Side-chain substitutions in a nanobody against a DUF493 protein

The starting design is a nanobody (VHH) modelled against a DUF493 domain-containing protein from Cytophagales, which it meets with its framework and its long CDR3 loop.

Target sequence: MSWDVEAFRQKLEDQHQFPGEYMFKFIVPHGKKDELLGLLPKDGKTTFRESSSKTYISITCKAKVQTSQVVLDVYIAANQVEGCIAL

Starting nanobody: EVQLVESGGGLVQPGGSLRLSCAASGFTGGPYYDSWVRQAPGKGLEWIGRISSGGSTKYNPSLKSLVTISRDNSKNTLYLQMNSLRAEDTATYYCARQFFFDYSGYSGYFGIMAYWGQGTTVTVSS

Numbering runs sequentially along each chain, without an antibody scheme. Framework residues K43 to W47 lie against target I27, E50 to S53, Y56 and I85, while framework W116 rests on target L87. In CDR3, F99 touches target W3, and F101 touches target W3, V5 and I76. Further along the loop, Y103, F110 and I112 meet the target's helices at I76, N79 and the F8/Y75 pair, respectively.

Every structure and every effect on binding described here comes from computation, not from experiment. Each variant is built on the best design so far, the baseline, and compared with it.

1. Q: Binder D102 has no stable target partner, and F110 rests on target N79. What do D102V and F110Q do? A: The variant ranks lower, so the starting design remains the baseline. It cannot be placed reliably on the target, which leaves no contacts to explain the loss.

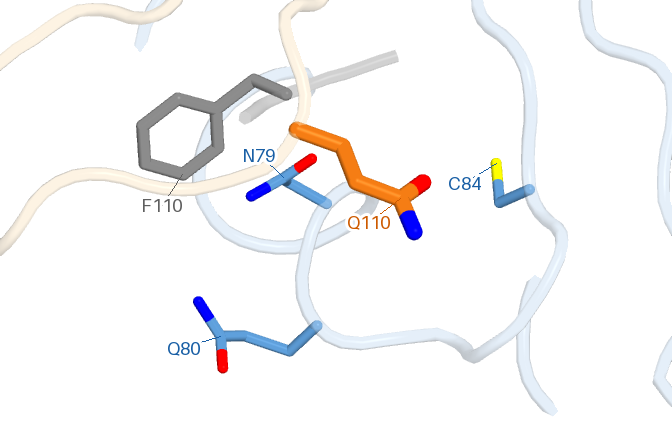
F110Q is overlaid on the earlier pose near target N79, Q80 and C84, with the old side chain gray, the new one orange and target residues blue. The close-ups each come from a single predicted structure, whose polar contacts are dashed; the text follows the consensus of the predictions, so the two can differ.

2. Q: Binder G29 makes no lasting contact, Y109 grazes target N79, and F110 rests on it. How do G29F, Y109G and F110Q fare? A: Predicted binding is improved, and all three carry forward. G109 and Q110 form backbone hydrogen bonds with target N79 and C84, respectively, and Q110 lies against target G83 and I85. Binder G108 bonds to the backbone of target G83 and D102 reaches target S2, while F29 finds no partner. Glycine's flexibility may let the loop's backbone settle closer.

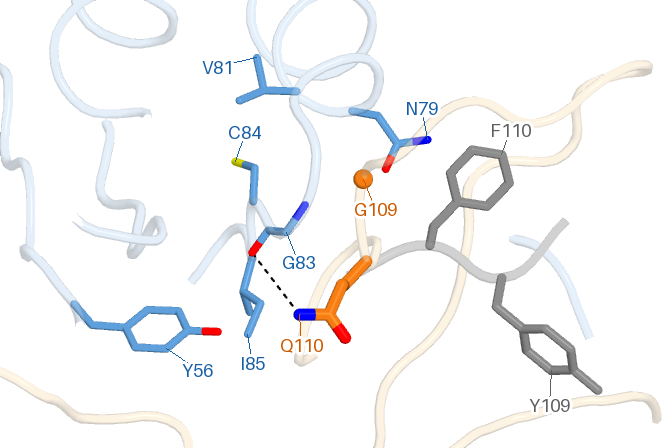
F110Q and Y109G near target N79, G83, C84 and I85, with the old binder overlaid on the new pose.

3. Q: Binder G30 lacks a stable contact, while G108 and G109 bond to the backbone of target G83 and N79. What follows from G30L, G108K and G109L? A: The set is predicted to diminish binding and is dropped. L30 gains target W3, but K108 only brushes target N79 and L109 has no partner. Binder D102 also loses target S2 and W3. Larger side chains probably disturb the loop shape that the glycines allowed.

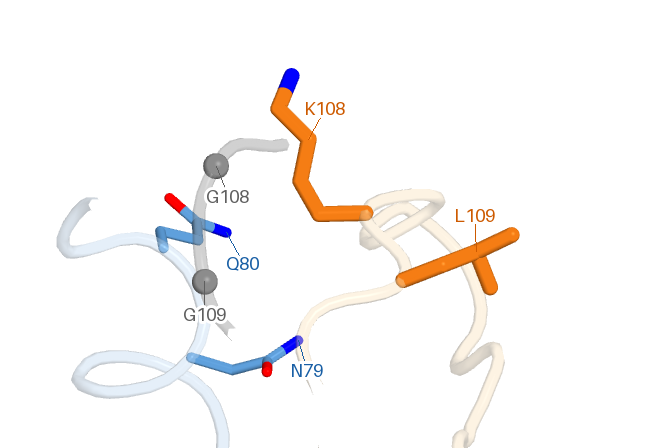
G109L and G108K near target N79 and Q80, with the old binder overlaid on the new pose.

4. Q: Binder F99 touches target W3, G108 bonds to target G83, and Q110 lies along target G83 to I85. What about F99V, G108Y and Q110F? A: This variant ranks far higher and becomes the baseline. F110 now nestles among target V5, F8, L72, Y75, I76 and N79, and Y108 meets target I76. V99 has no stable partner, but binder D102 gains a backbone bond to target V5, and M113 reaches target L87. Burying a ring between the helices likely helps, although the starting design also has F110, so the surrounding substitutions probably matter for seating it.

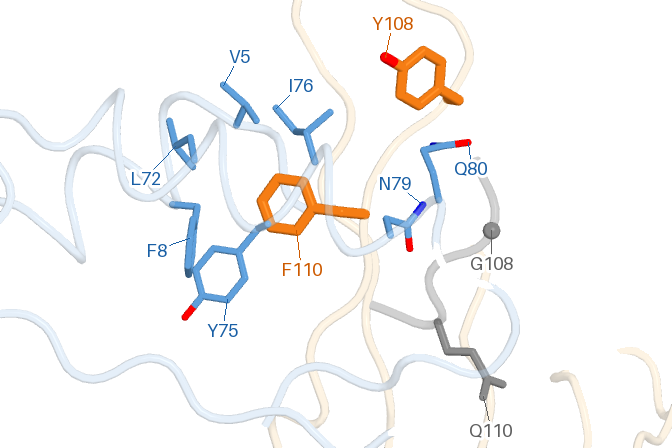
Q110F and G108Y near target F8, L72, Y75 and I76, with the old binder overlaid on the new pose.

5. Q: Binder D102 bonds to the backbone of target W3 and V5, and Y115 skims target W3. What is the effect of D102E with Y115R? A: Predicted binding is sharply reduced, and the baseline stands. E102 keeps those bonds and adds contact with target S2, while R115 has no partner. These small differences do not explain so large a drop.

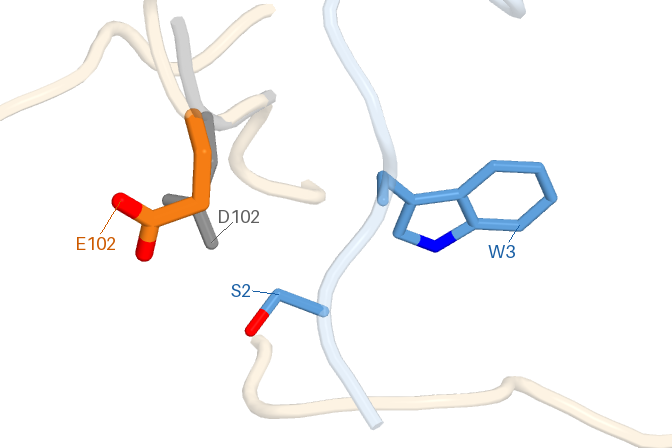
D102E beside target S2 and W3.

6. Q: Binder D102 pairs with the target's backbone, F110 sits between its helices, and M113 lies along target I85 to L87. How do D102G, F110R and M113V compare? A: The variant is predicted to bind much worse and is set aside. No dependable pose emerges, though placing a charged arginine in a largely hydrophobic pocket is a plausible cost.

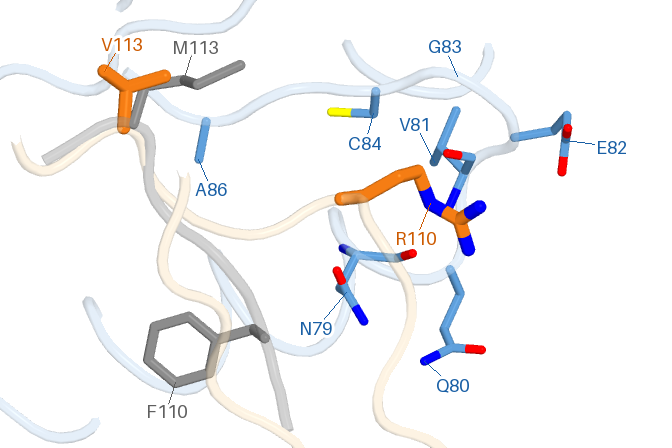
F110R and M113V overlaid on the earlier pose, near target N79, E82, C84 and A86.

7. Q: Binder F29 grazes target M1, F110 fills the helical pocket, and M113 contacts target I85 to L87. What happens with F29G, F110I and M113L? A: The result ranks far lower, and none is kept. L113 preserves methionine's contacts, but I110 merely brushes target N79, G29 has no partner, and binder D102 loses its bond to target W3. The vacated pocket is the likeliest cause, suggesting that hydrophobicity alone is not enough at 110.

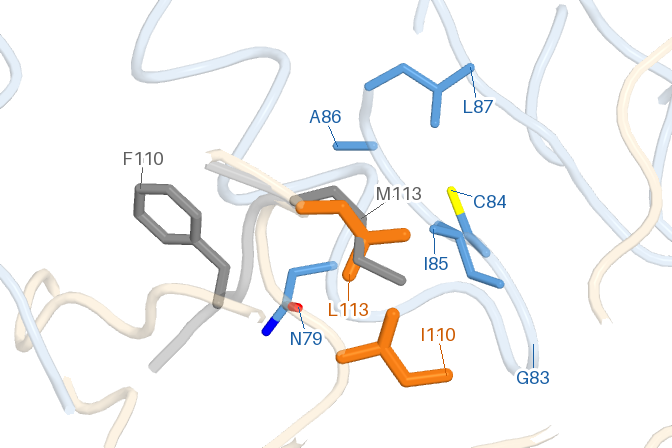
F110I and M113L near target N79, I85, A86 and L87, with the old binder overlaid on the new pose.

8. Q: Binder G30 has no regular partner, and F101 lies against target W3, V5 and F8. Where do G30H and F101L land? A: They rank far below the baseline, which stays. H30 touches target S2 and W3 and bonds to the latter's backbone. L101 keeps target F8 but trades W3 and V5 for D4, and binder D102 loses its bond to target W3. Leucine may be a poor substitute for a broad, flat ring here.

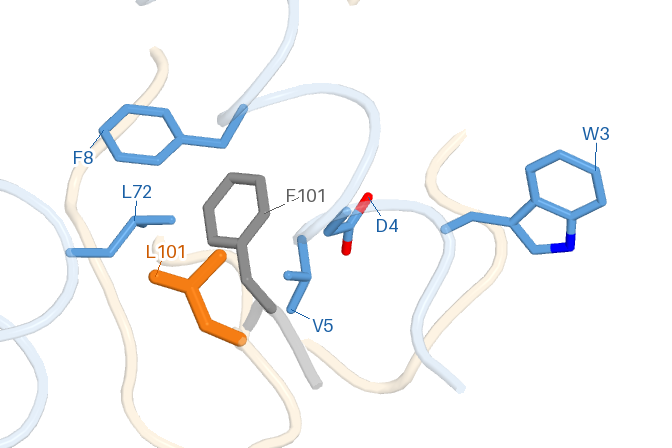
F101L among target W3, D4, V5, F8 and L72.

9. Q: Binder F101 contacts target W3, V5 and F8, and the backbone of G109 bonds to target N79. What comes of F101Y and G109Y? A: The pair is predicted to boost binding and joins the baseline. Y101 keeps the same partners, while Y109 retains the bond and adds contact with target I76. That extra hydrophobic cover may be the gain, though neither substitution is tested alone. Tyrosine at 109 only grazes the target in the starting design, so its value seems to depend on the rest of the loop.

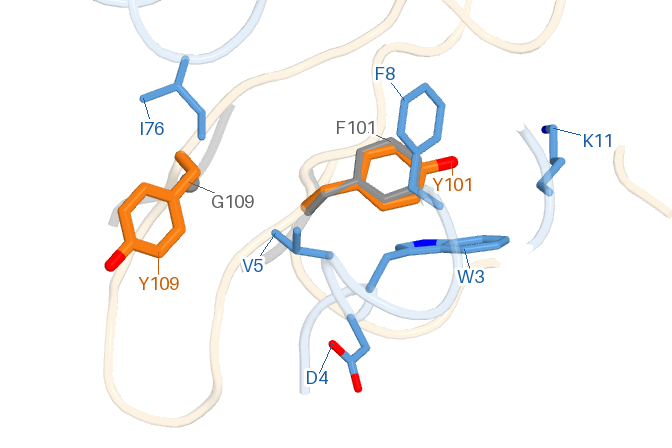
F101Y and G109Y with target W3, V5, F8 and I76.

10. Q: Binder Y101 covers target W3, V5 and F8, Y103 touches target V5, and I112 meets target F8 and Y75. What do Y101F, Y103S and I112F do? A: Predicted binding is greatly reduced, so the baseline holds. F101 keeps its partners, but S103 hardly reaches target V5, and F112 leaves the helices for target A86. Lost packing at 103 and 112 is the more likely explanation.

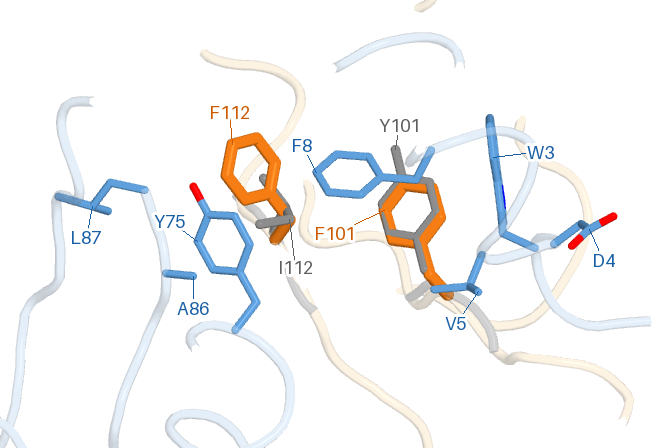
Y101F and I112F with target W3, F8, Y75 and A86.

11. Q: Binder Y103 rests on target V5, and Y109 on target I76. How does Y103F with Y109R fare? A: It ranks lower and is not retained. F103 touches both target V5 and I76, whereas R109 keeps only the backbone bond to target N79. Arginine probably covers the hydrophobic surface less well than tyrosine, although the hydroxyl removed at 103 could also matter.

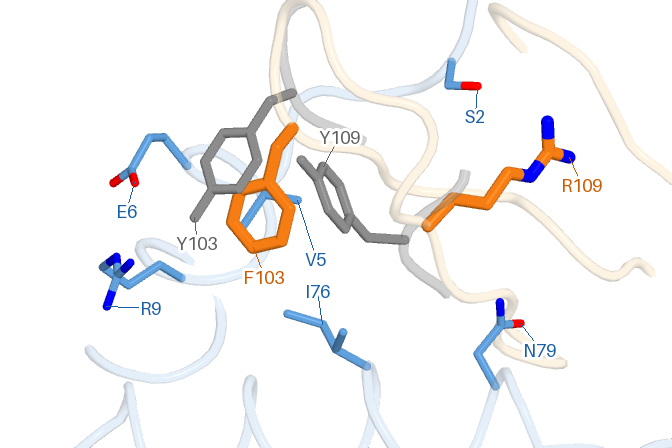
Y103F and Y109R with target V5, I76 and N79.

12. Q: Binder T28 has no stable contact, D102 hydrogen-bonds to target S2, W3 and V5, and Y109 covers target I76. What about T28D, D102P and Y109R? A: The variant is predicted to bind worse, and the baseline remains. D28 finds no partner, R109 loses target I76, and P102 trades its hydrogen bonds for contact with target D4. Binder F100 also loses its bond to target W3. Proline lacks a backbone NH, which plausibly disrupts pairing along this stretch.

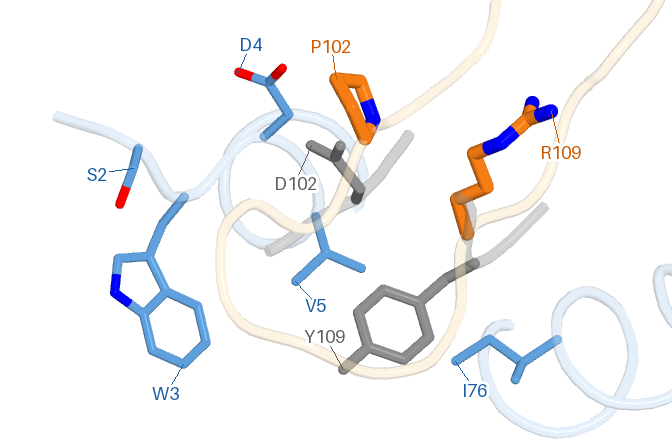
D102P and Y109R with target S2, W3, D4, V5 and I76.

13. Q: Binder F29 contacts target M1 and W3, Y103 touches target V5, and Y109 meets target I76 and N79. What follows from F29G, Y103S and Y109G? A: They are predicted to diminish binding greatly and are dropped. Neither glycine holds a contact, S103 bonds through its backbone to target D4, and binder Y101 slips off target W3 and V5. Removing these rings together seems to loosen the hold on the target's N-terminal segment.

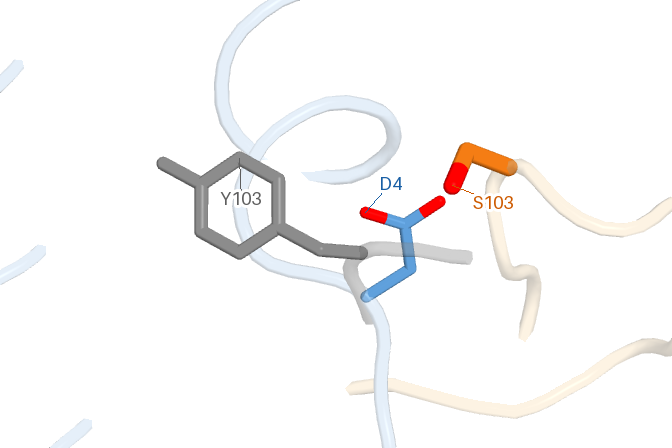
Y103S near target D4, with the old binder overlaid on the new pose.

14. Q: Binder F100 and D102 pair with the target's N-terminal backbone, and Y101 covers target W3, V5 and F8. How do F100I, Y101D and D102E compare? A: The variant ranks far lower and is discarded. Its placement is too uncertain to read contacts from, but a short, charged aspartate would be expected to suit the hydrophobic surroundings of 101 poorly.

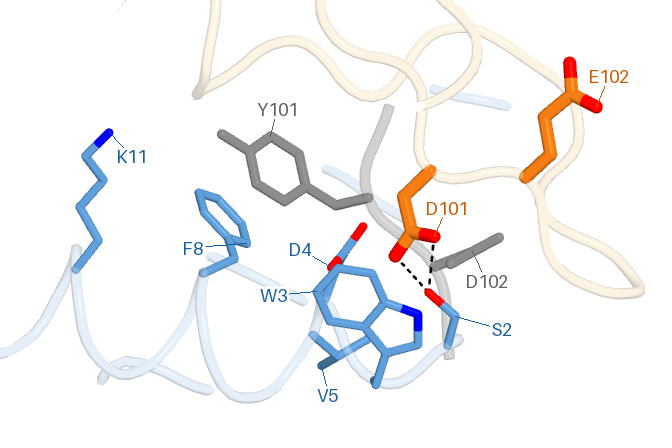
Y101D and D102E with target S2, W3, V5 and F8.

15. Q: Binder F100 bonds to the backbone of target W3, and F110 occupies the helical pocket. What is the effect of F100Y and F110E? A: Predicted binding is strongly reduced, and neither is kept. The model settles on no trustworthy arrangement. The cost of burying glutamate's charge is a likelier cause than the added hydroxyl at 100.

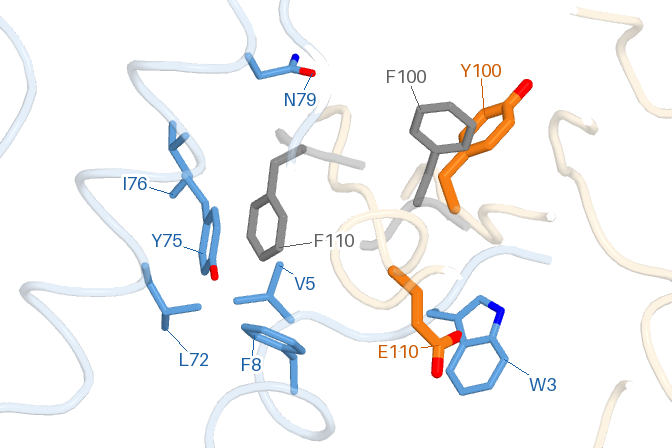
F110E and F100Y overlaid on the earlier pose, near target W3, F8, L72 and Y75.

16. Q: Binder F29 touches target M1, Y101 covers target W3, V5 and F8, and Y109 meets target I76. Where do F29I, Y101R and Y109F land? A: They rank far lower, leaving the baseline in place. Without a reliable pose the cause is uncertain, but replacing the ring at 101 with a positive charge is the most drastic chemical change.

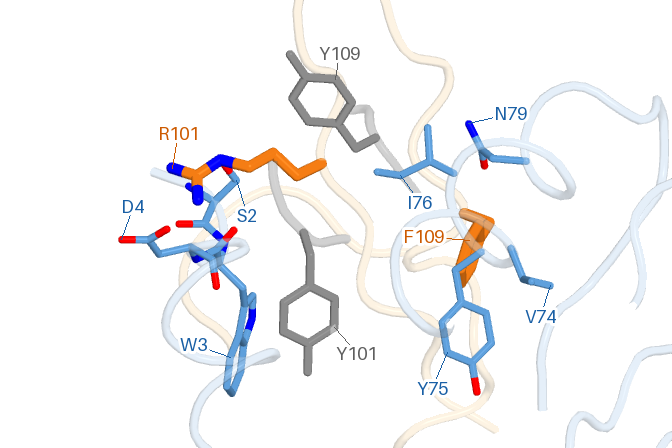
Y109F and Y101R overlaid on the earlier pose, near target W3, D4, I76 and N79.

17. Q: Binder Y101 lies on target W3, V5 and F8, Y103 touches target V5, and Y115 skims target W3. What happens with Y101R, Y103F and Y115I? A: This variant is predicted to bind much worse and is not carried forward. Again, no convincing pose appears. The recurrence of Y101R casts suspicion on that substitution without isolating it.

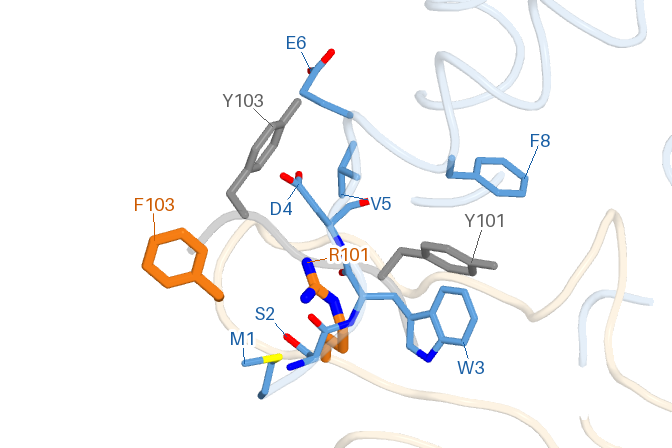
Y101R and Y103F overlaid on the earlier pose, near target W3, V5 and F8.

18. Q: Binder P31 rests on target S2, and Y109 on target I76. What do P31Q and Y109L do? A: Predicted binding is heavily reduced, so both are dropped. Q31 only grazes target M1, and L109 keeps the bond to target N79 but misses I76. Binder D102 loses its bond to target S2, and F110 loses target L72. The substitutions may therefore unsettle their neighbours as well as their own contacts.

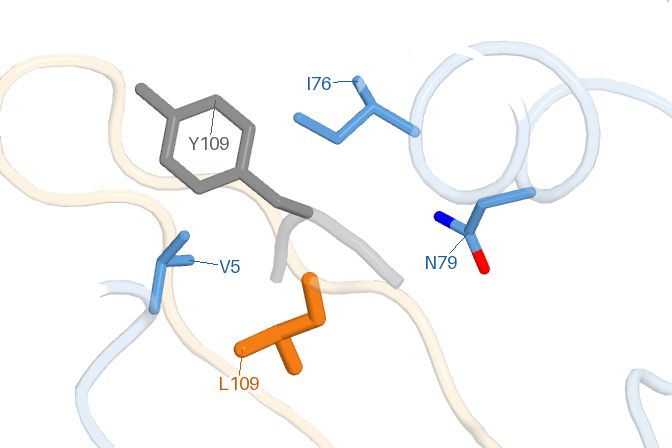
Y109L with target V5, I76 and N79.

19. Q: Binder V99 now touches target W3, Y101 covers target W3, V5 and F8, and Y103 meets target V5. How do V99M, Y101M and Y103D fare? A: The variant ranks far lower, and the baseline stands. The nanobody shifts position, leaving M99 without a partner, M101 on target V5 alone and D103 against target S2. Even framework L45 loses target I27, suggesting that this part of CDR3 helps position the whole binder.

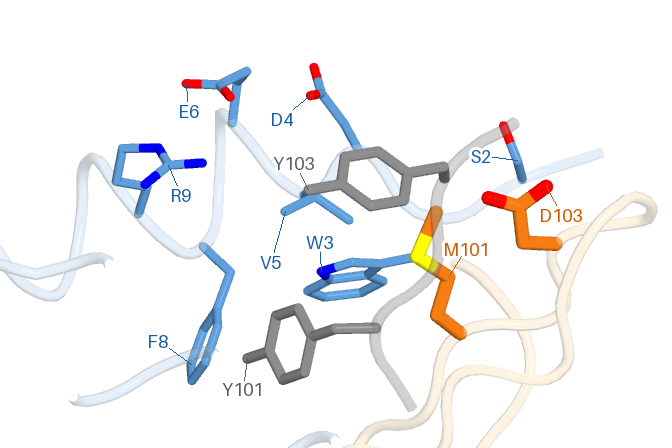
Y101M and Y103D with target S2, W3, V5 and F8.

The best design overall is variant 9, which ranks far above the start and has a confidently predicted interface. Its net substitutions are G29F, F99V, F101Y and G108Y, since positions 109 and 110 return to their starting residues.

Final nanobody: EVQLVESGGGLVQPGGSLRLSCAASGFTFGPYYDSWVRQAPGKGLEWIGRISSGGSTKYNPSLKSLVTISRDNSKNTLYLQMNSLRAEDTATYYCARQVFYDYSGYSYYFGIMAYWGQGTTVTVSS

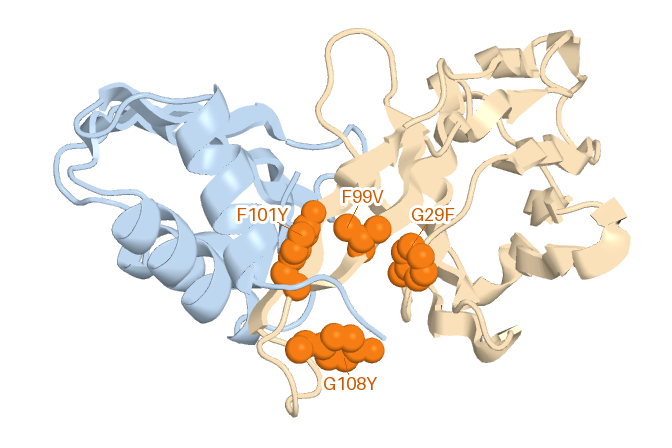
The whole final complex, with the target pale blue, the binder pale orange and side chains that differ from the start as orange spheres.

Against this target, the predictions favor aromatic rings on two adjoining hydrophobic surfaces. Binder 110 does best as a phenylalanine seated among target F8, L72, Y75, I76 and N79, flanked by tyrosine at 109 and isoleucine at 112. Binder 101 suits tyrosine or phenylalanine against target W3, V5 and F8, with another ring at 103 covering target V5.

They also favor backbone pairing between binder 100 and 102 and the target's N-terminal segment, with CDR1 residues 29 to 31 alongside. Binder M113 and W116 cover the target's C-terminal end. Framework residues 43 to 47 hold the region around target E50 to Y56, though no variant tests their side-chain preferences.

The changes to avoid are charges or non-aromatic replacements at 101 and at a seated 110, proline at 102, small polar residues at 103, and a bulkier ring at 112. Because every variant combines substitutions, these preferences are inferences, and each is best judged with the neighbouring loop residues in mind.